User: What makes this face of calmodulin hard to bind? It looks like a greasy groove with acids crowded along one edge.

Reply: That is the problem. The groove is lined with leucine, isoleucine, phenylalanine and methionine, which favor nonpolar side chains of the right size. The rim carries many aspartates and a few lysines, which favor charged or polar partners. A binder has to satisfy both, often from neighboring positions on one helix.

User: Here are the sequences. The binder is a small protein of three helices.
Target, calmodulin: MVLSQEDIDGCREAFLAFDKDRSGTIDVWELRQVLEAMGQAPTEDELFQMISEVDENMSGSIDFGEFLKVVESHKKRAENLDDENDLLDAFVACGGQPDKGGHVKRETLISIIKHDFGLTIDIEDLINKIDTDGSGEIEFDEFSLMLGK
Starting binder: MDEEEILEKMEKLFDELDEIKEEFRKAIHKKGADSSALDKLIEAYKKFSIDFKFFLKKIKDEEEYEKYDELFEEFNKKIIFVLLLYYRYKRKQ

Here is the predicted structure of the unmutated complex.
Amino acid sequence: MVLSQEDIDGCREAFLAFDKDRSGTIDVWELRQVLEAMGQAPTEDELFQMISEVDENMSGSIDFGEFLKVVESHKKRAENLDDENDLLDAFVACGGQPDKGGHVKRETLISIIKHDFGLTIDIEDLINKIDTDGSGEIEFDEFSLMLGK
Amino acid sequence: MDEEEILEKMEKLFDELDEIKEEFRKAIHKKGADSSALDKLIEAYKKFSIDFKFFLKKIKDEEEYEKYDELFEEFNKKIIFVLLLYYRYKRKQ
Repeated sequence: MVLSQEDIDGCREAFLAFDKDRSGTIDVWELRQVLEAMGQAPTEDELFQMISEVDENMSGSIDFGEFLKVVESHKKRAENLDDENDLLDAFVACGGQPDKGGHVKRETLISIIKHDFGLTIDIEDLINKIDTDGSGEIEFDEFSLMLGK
Repeated sequence: MDEEEILEKMEKLFDELDEIKEEFRKAIHKKGADSSALDKLIEAYKKFSIDFKFFLKKIKDEEEYEKYDELFEEFNKKIIFVLLLYYRYKRKQ
């Protein structure tokens, strides 16, 4: 579960503040204001994505359950973007290019793990599973698969 | 060490690794990020890996052995990922 009980409680407090008539729903166009009351600052693109996901039937209203789904979906997307940026940073640190071009040499990965950090992890086995052409050159897509992305 | 003990230790190391990754991401804008938590995790991992290898040697059923060997491989992938992120910052220091 991505949302904690503390997250859910904060969502409920914000939702109730905008559900003035106690209908159990809020106006979908108030979503930005609700999120800002929670201390978030979504971009216009993020807000559009959230509205598109929750208001598929074009009702103009969302209930608390739908609101929770929007918040959770947004949190998952932010975490996925962070992971992708981290993978790219690691790729570049090992000799790749910032545009996902180039490659990382298998010898570089082996040296970092075994010599710089002194670990006995069988990095060669992991590399062999993704380096199907035996080139010893690991491109970004292969690098991402090796690390479980 | 029995199955329950080894899995509990692995879960704790997973949690610590996730915390270190998050702290590292938050410190990306800070100079002089402290690596002491990662150093402690590396030492704990080294001890754990020895214990895990002994646990694997006790398993006679091939299917059960492969199950835990794959679990250890997935754990190792996560360790490698965090180490490569730290390597980037260490080189920039």

Reply: One caution first: the structures are computed models, and every effect on binding discussed here comes from a computed judgment of the interface, not from an experiment. In the starting model, helix 3 of the binder fills most of the groove, helix 2 covers the side near Leu119 and Ile121, and Arg25 on helix 1 pairs with target acids Asp82, Asp83 and Asp86.

User: Round one makes three replacements. On helix 2, Lys46Ile changes a residue resting on target Leu119. On helix 3, Lys77Met changes one touching Leu126 and Met146, and Leu83Phe one touching Ile113, Phe117 and Leu119. How do you rate them as a modification to the binder's binding?

Reply: Harmful, most likely, so the starting design stays. In the model Ile46 loses its hold on Leu119, Met77 adds Leu147, and Phe83 gives up Ile113. Those lost contacts may contribute, but no single replacement can be blamed.

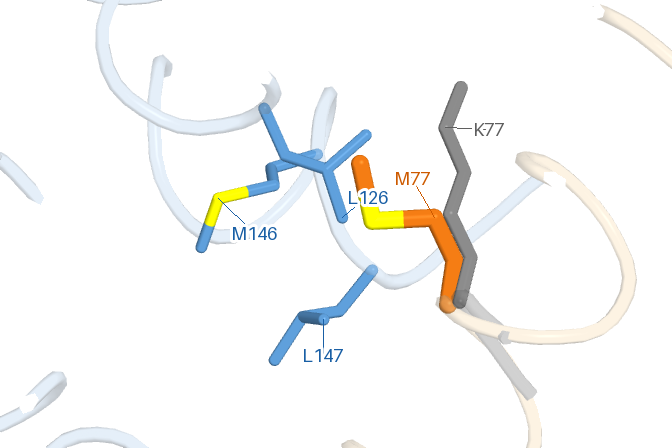
Lys77Met beside target Leu126, Met146 and Leu147, with the old side chain in gray, the new one in orange and the target's residues in blue. Dashes in these pictures mark polar contacts in a single prediction; only those that persist from model to model count as bonds in the text.

User: Round two starts from the same design: Lys46Tyr, again at the residue on Leu119; Ile80Leu, where Ile80 on helix 3 touches Ile113, Ile121, Ile123 and Leu147; and Tyr87Leu, where Tyr87 on helix 3 lies against Ile112 and Phe117. I was wondering whether you might tell me if this makes a weaker binder of the target.

Reply: Yes, a weaker binder is predicted, and nothing is carried forward. Tyr46 gains Ile121 and hydrogen bonds to the backbone of Gly118 and Leu119. Leu80 trades Ile121 for Met146, and Leu87 keeps only Ile112. Losing an aromatic ring beside Phe117 may cost something, though the three effects can't be separated.

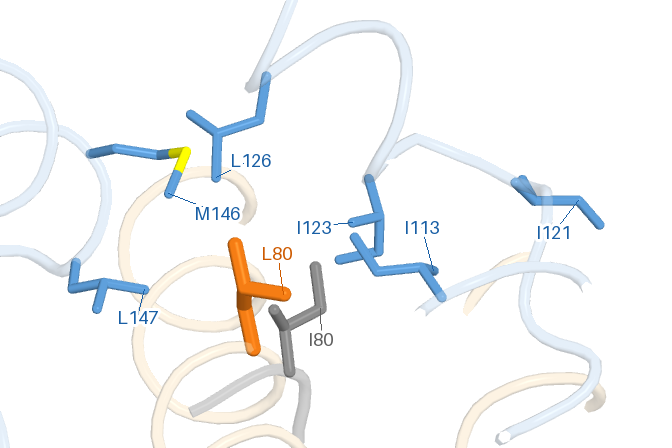
Ile80Leu among target residues Ile113, Ile121, Ile123, Leu126, Met146 and Leu147.

User: Round three is a single replacement on helix 3, Leu85Asn. Leu85 sits against target Asp86. Should it be considered a gain-of-binding variant?

Reply: Yes, it is predicted to gain binding, and Asn85 joins the best design so far. Asn85 still touches Asp86, while neighboring Phe81 picks up Lys149. The likely reason is polarity: an amide suits an acidic neighbor better than a greasy side chain does.

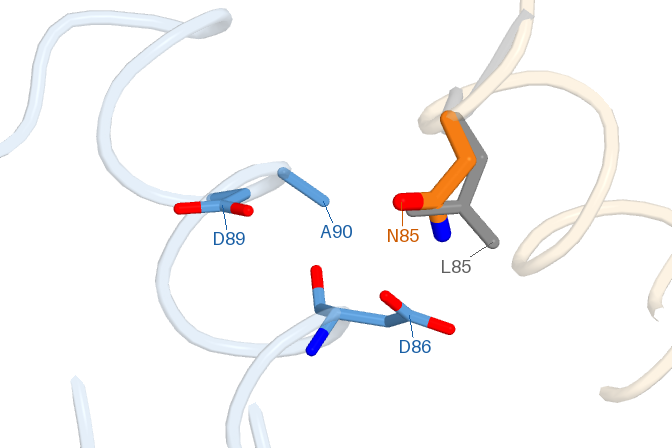
Leu85Asn near target Asp86, Asp89 and Ala90.

User: Round four builds on that with Ile80Trp. Ile80 now touches Ile113, Ile121 and Leu147 in the groove. What does the replacement do to the binder's affinity for the target?

Reply: It lowers it, according to the prediction, so Ile80 stays. Trp80 reaches Ile123 and Leu126 but leaves Leu147. Nearby, Ile79 loses Ile121 and Leu83 loses Leu119. The indole is probably too bulky for this spot and disturbs its neighbors.

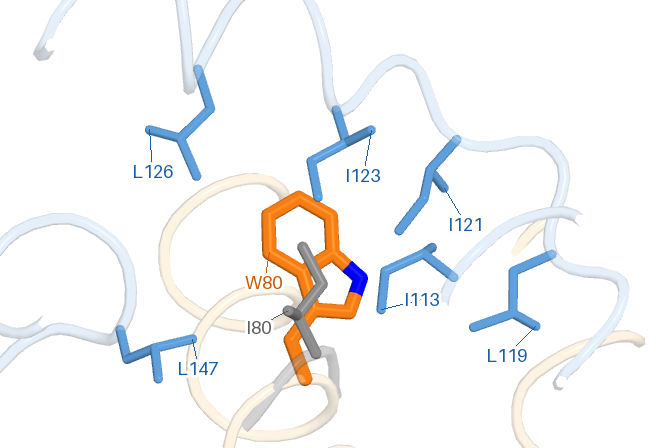
Ile80Trp with target Ile113, Leu119, Ile121, Ile123, Leu126 and Leu147.

User: Round five is Lys77Gln. In the best design so far, Lys77 lies along Leu126, Met146 and Leu147. How would you describe the impact on binding?

Reply: Negligible, most likely, and Lys77 is kept. Gln77 holds Leu126 and Leu147 and hydrogen bonds to the backbone of Met146, while Leu84 loses Cys94. The small gains and losses may simply offset each other.

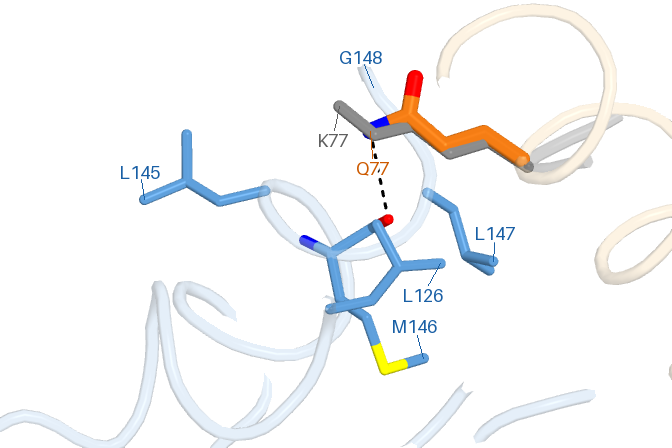
Lys77Gln beside target Leu126, Leu145, Met146, Leu147 and Gly148.

User: Round six pairs Tyr45Ile on helix 2, where Tyr45 touches Leu119 and Ile121, with Arg88His on helix 3, where Arg88 touches Ala93. How do you rate the pair as a modification to the binder's binding?

Reply: Beneficial, most likely, so both Ile45 and His88 are carried forward. Ile45 makes no lasting contact with the target. His88 keeps Ala93, adds Asp89 and hydrogen bonds to that residue's backbone. Lys21 also forms a salt bridge with Asp86. The polar contacts of His88 may help, but the pair was not split, so neither replacement earns sole credit.

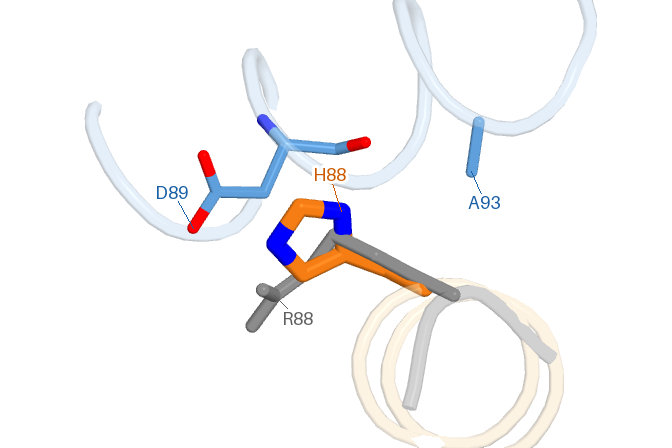
Arg88His near target Asp89 and Ala93.

User: Round seven combines two helix 3 replacements: Asn85Leu, at the residue against Asp86, and Tyr87Arg, where Tyr87 touches Ala93, Ile112 and Phe117. I was wondering whether you might tell me if that makes a weaker binder.

Reply: Yes, weaker by prediction, so Asn85 and Tyr87 remain. Leu85 still touches Asp86. Arg87 forms a salt bridge with Asp116 but keeps only Ile112 from the old set. One charge pair may not repay the lost nonpolar contact, though this round alone can't divide the blame.

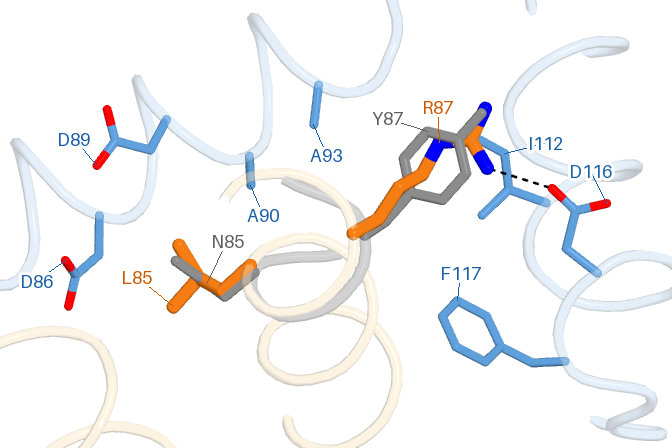
Asn85Leu and Tyr87Arg with target Asp86, Asp89, Ala90, Ala93, Ile112, Asp116 and Phe117.

User: Round eight keeps Asn85 and tries Tyr87Arg with Leu84Phe. Leu84, also on helix 3, touches Cys94, Leu109, Ile112 and Phe143; Tyr87 has the same contacts as before. Should this be considered a gain-of-binding variant?

Reply: No, it is predicted to lose binding, and neither replacement is kept. Phe84 holds all its old partners and adds Ala90 and Ile113. Arg87 pairs with Asp116 and hydrogen bonds to the backbone of Ala93, but again leaves Phe117. That lost contact is a plausible cost, pending a test of each replacement alone.

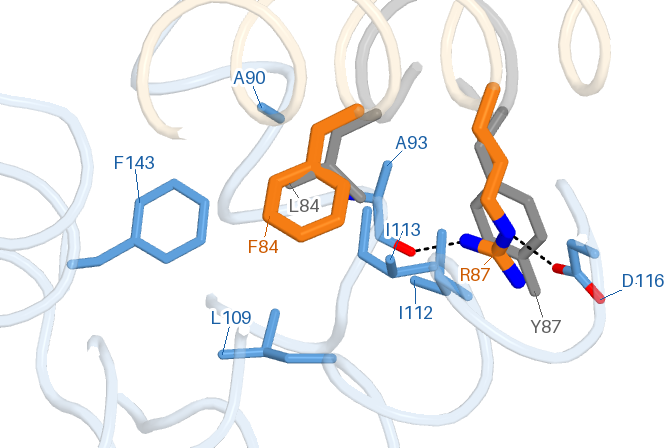
Leu84Phe and Tyr87Arg with target Ala90, Ala93, Leu109, Ile112, Ile113, Asp116 and Phe143.

User: Round nine isolates Asn85Leu, at the residue touching Asp86. What does it do to the binder's affinity for the target?

Reply: It is predicted to lower it, so Asn85 stays. Leu85 touches Asp86 just as Asn85 does, but Phe81 loses Lys149. This mirrors round three, and the same inference fits: beside an acid, a polar side chain is a better match than a greasy one.

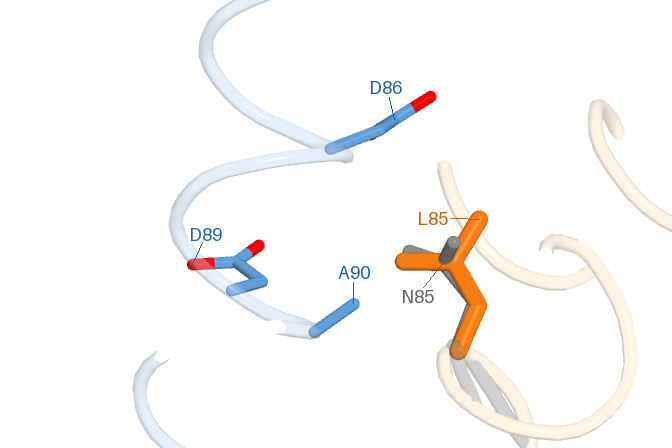
Asn85Leu near target Asp86, Asp89 and Ala90.

User: Round ten isolates Leu84Phe, at the residue touching Cys94, Leu109, Ile112 and Phe143. How would you describe its impact on binding?

Reply: Negligible, most likely, and Leu84 is retained. Phe84 keeps those contacts and adds Ala90 and Ile113, yet the prediction hardly moves. The pocket seems to accept either nonpolar side chain, and the extra contacts bring no clear benefit.

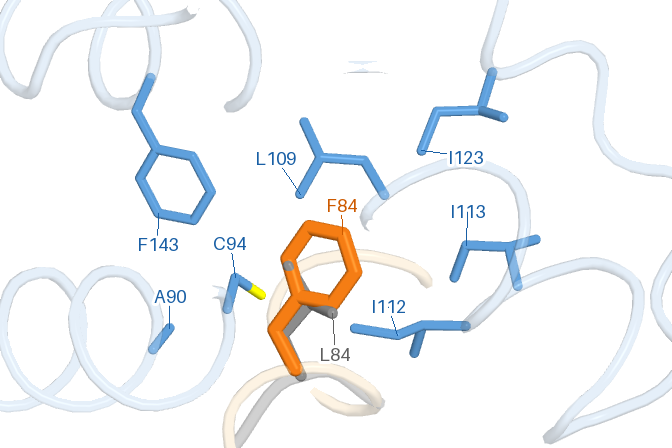
Leu84Phe among target Ala90, Cys94, Leu109, Ile112, Ile113, Ile123 and Phe143.

User: Round eleven returns to the residue touching Leu126, Met146 and Leu147, with Lys77Val. How do you rate it as a modification to the binder's binding?

Reply: Neutral, most likely, so Lys77 stays. Val77 holds Leu126 and Leu147 but not Met146. As with glutamine, losing the lysine's charge makes little predicted difference, perhaps because its contacts here are mainly with nonpolar residues.

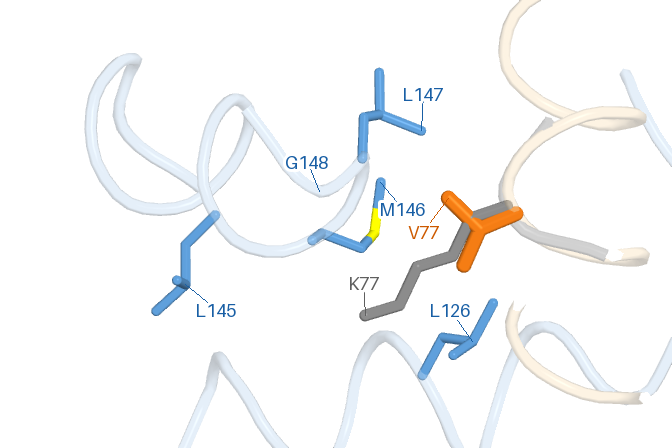
Lys77Val beside target Leu126, Leu145, Met146, Leu147 and Gly148.

User: Round twelve makes Leu84Ala, in the pocket of Cys94, Leu109, Ile112 and Phe143, together with Arg91Phe near the end of helix 3. Arg91 touches Ala93 and hydrogen bonds to its backbone. I was wondering whether you might tell me if this makes a weaker binder.

Reply: Yes, a much weaker one is predicted, and both replacements are dropped. Ala84 gives up all its old partners and meets only Ala90. Phe91 has just a marginal contact with Phe117. Alanine is probably too small to fill the pocket, but the loss of Arg91 may also matter, and the two are not separated.

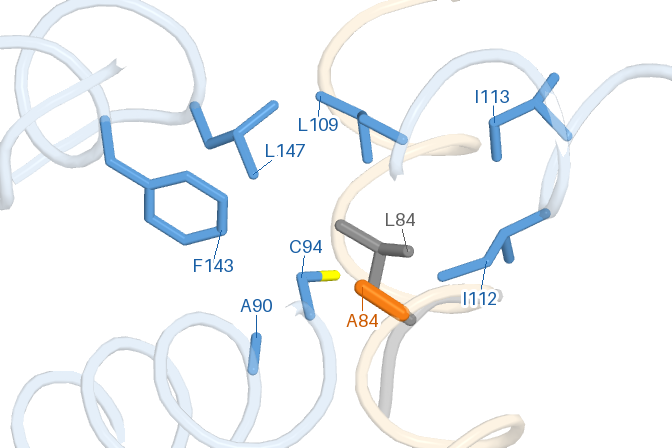
Leu84Ala with target Ala90, Cys94, Leu109, Ile112, Ile113, Phe143 and Leu147.

User: Round thirteen makes three replacements on helix 3: Glu73Tyr, where Glu73 touches Leu126 and forms a salt bridge with Lys129; His88Val, where His88 touches Asp89 and Ala93 and hydrogen bonds to the backbone of Asp89; and Tyr89Arg, where Tyr89 only grazes Asp86. Should this be considered a gain-of-binding variant?

Reply: No, binding is predicted to be neutral, and the best design so far is unchanged. Tyr73 touches Leu126 and Lys129 without the salt bridge. Val88 keeps Asp89 but swaps Ala93 for Ala90. Arg89 forms a salt bridge with Asp86, as opposite charges should, while Lys21 loses its own. Gains and losses may cancel, and the individual effects stay hidden.

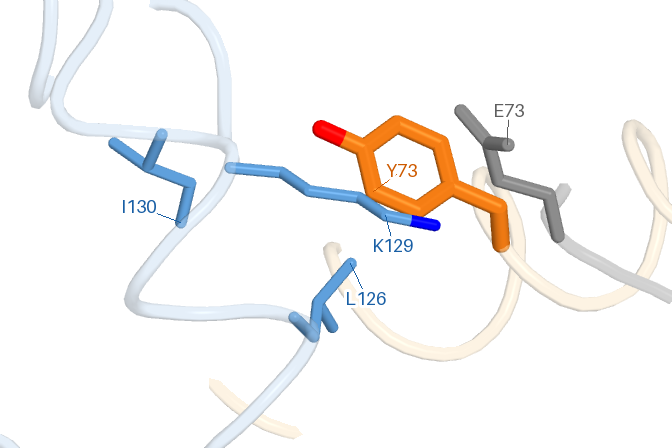
Glu73Tyr near target Leu126, Lys129 and Ile130, with the old binder laid onto the new pose.

User: Round fourteen tests Tyr87Arg alone, at the residue touching Ala93, Ile112 and Phe117. What does it do to the binder's affinity for the target?

Reply: It lowers it, by prediction, so Tyr87 stays. Arg87 gains the salt bridge with Asp116 but keeps only Ile112, and His88 loses Ala93. In this setting the new charge pair probably does not make up for the lost nonpolar contact.

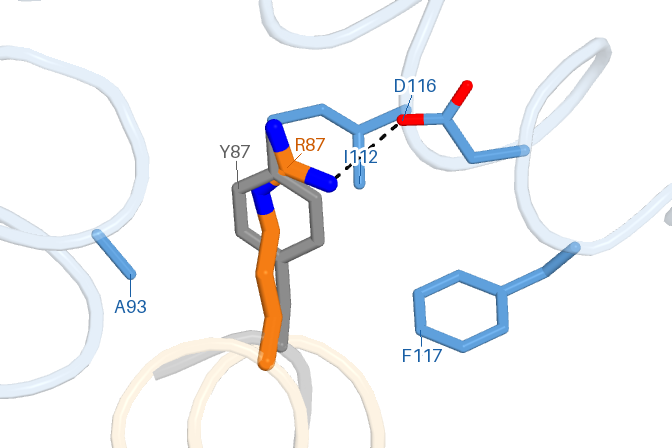
Tyr87Arg with target Ala93, Ile112, Asp116 and Phe117.

User: Round fifteen repeats Tyr87Arg, with the same old contacts, but adds two helix 2 replacements: Ile42Met, where Ile42 touches Leu119, and Ile45Tyr, where Ile45 has no lasting contact. How would you describe the impact on binding?

Reply: Positive, most likely, and all three are carried forward. Met42 stays on Leu119, and Tyr45 regains Leu119 and Ile121. This time Arg87 keeps Ala93, Ile112 and Phe117 while pairing with Asp116 and hydrogen bonding to the backbone of Ala93. His29 on helix 1 also reaches Asp82 and Asp86. Arginine may pay off only when it keeps its nonpolar contacts as well. Which helix 2 replacement matters more is unresolved.

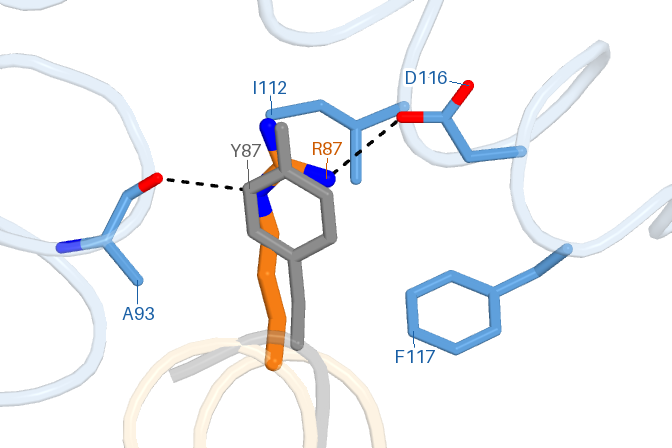
Tyr87Arg with target Ala93, Ile112, Asp116 and Phe117.

User: Round sixteen changes three helix 3 residues: Lys77Glu, at the residue touching Leu126 and Leu147; Phe81Val, where Phe81 touches Asp86, Leu87 and Lys149; and Leu83Ile, where Leu83 touches Phe117 and Leu119. How do you rate them as a modification to the binder's binding?

Reply: Neutral, most likely, so none is adopted. Glu77 keeps its contacts and forms a salt bridge with Lys149, a sensible match of charges. Val81 keeps Asp86 and gains Leu147, but loses Leu87 and Lys149. Ile83 holds both its partners. A gain at one position could be masking a cost at another.

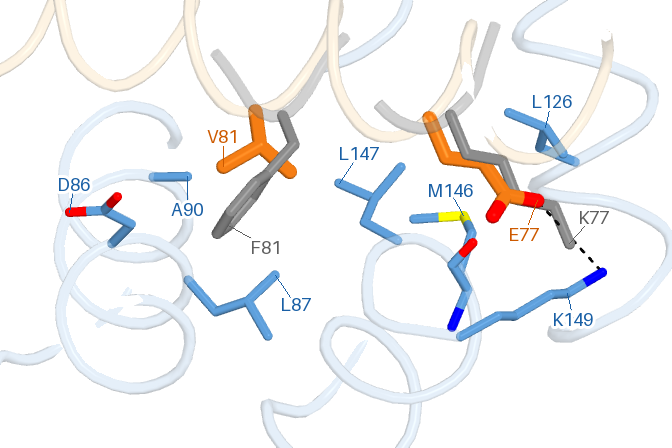
Phe81Val and Lys77Glu with target Asp86, Leu87, Ala90, Leu126, Met146, Leu147 and Lys149.

User: Round seventeen makes Leu38Ile on helix 2, where Leu38 touches Phe117; Tyr45Asn, where Tyr45 touches Leu119 and Ile121; and Asn85Trp, at the residue against Asp86. I was wondering whether you might tell me if this makes a weaker binder.

Reply: Yes, much weaker by prediction, and all three are rejected. Ile38 loses Phe117, and Asn45 has only a faint contact with Leu119. Trp85 touches Asp86 and hydrogen bonds to it, yet His29 loses both Asp82 and Asp86. Small, polar Asn45 is probably a poor substitute for tyrosine beside nonpolar residues, but the share of each replacement is unknown.

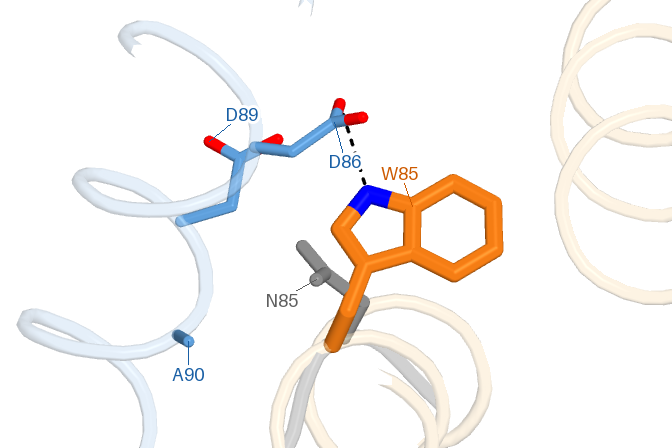
Asn85Trp near target Asp86, Asp89 and Ala90.

User: Round eighteen is Phe81Met alone, at the residue touching Asp86, Leu87 and Lys149. Should it be considered a gain-of-binding variant?

Reply: No, it is predicted to lose binding, and by a wide margin, so Phe81 stays. Met81 keeps Asp86 and Leu87, gains Ala90 and Leu147, and loses Lys149. Elsewhere, His29 loses Asp82 and Asp86, and Leu38 loses Phe117. These contacts don't fully explain so large a drop, especially as valine here was tolerated in company.

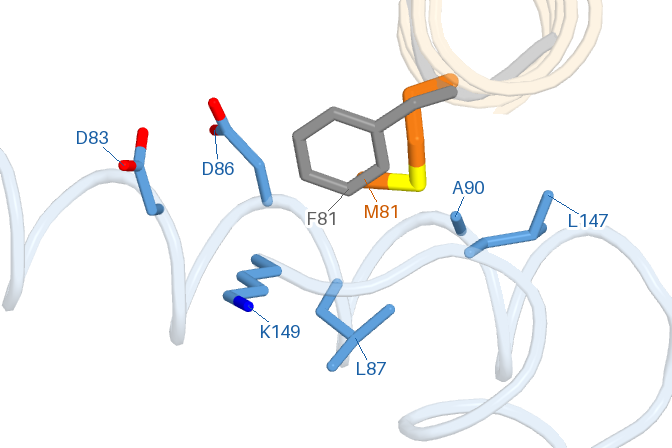
Phe81Met with target Asp83, Asp86, Leu87, Ala90, Leu147 and Lys149.

User: Which design stands at the end, and how does it differ from the start?

Reply: The design from round fifteen stands, and it is predicted to bind far better than the start. It carries Ile42Met, Leu85Asn, Tyr87Arg and Arg88His; position 45 is back to its original tyrosine.
Final binder: MDEEEILEKMEKLFDELDEIKEEFRKAIHKKGADSSALDKLMEAYKKFSIDFKFFLKKIKDEEEYEKYDELFEEFNKKIIFVLLNYRHYKRKQ

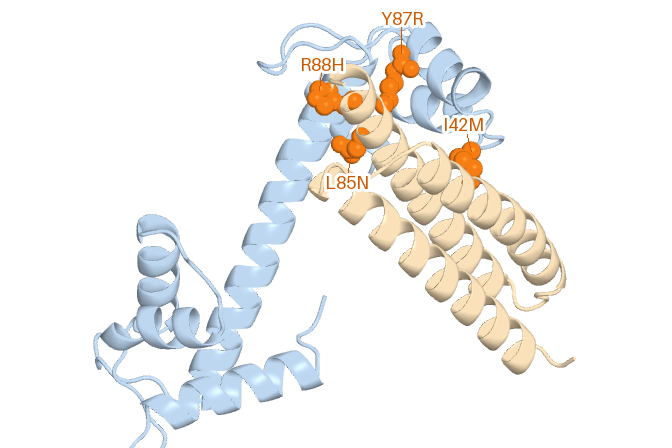
The whole final complex, with the target in pale blue, the binder in pale orange and the side chains that differ from the start as orange spheres.

User: So what does this target want from a binder?

Reply: The predictions favor a helix 3 that is nonpolar where it enters the groove and polar where it meets the rim. Position 80 favors isoleucine: tryptophan alone costs binding, and leucine appears only in a losing combination. Position 84 accepts leucine or phenylalanine; alanine looks too small, though it was tried only alongside the loss of Arg91. At 81, keep phenylalanine rather than methionine, for reasons the contacts leave unclear.

On the rim, position 85 favors asparagine over leucine beside Asp86, the best-supported lesson here. Position 87 needs both reach and charge: arginine can pair with Asp116, but it is favored only in the round where it also keeps Ala93 and Phe117. Histidine at 88 is promising beside Asp89, though never tested alone. Position 77 is forgiving, since glutamine and valine change little.

On helix 2, a nonpolar residue at 42 suits Leu119. Tyrosine at 45 touches Leu119 and Ile121, but its own value is unsettled, because replacing it and restoring it both occur in improved combinations. Above all, avoid bulk that upsets neighboring contacts, greasy side chains beside the acids, and a new salt bridge bought with lost nonpolar contact.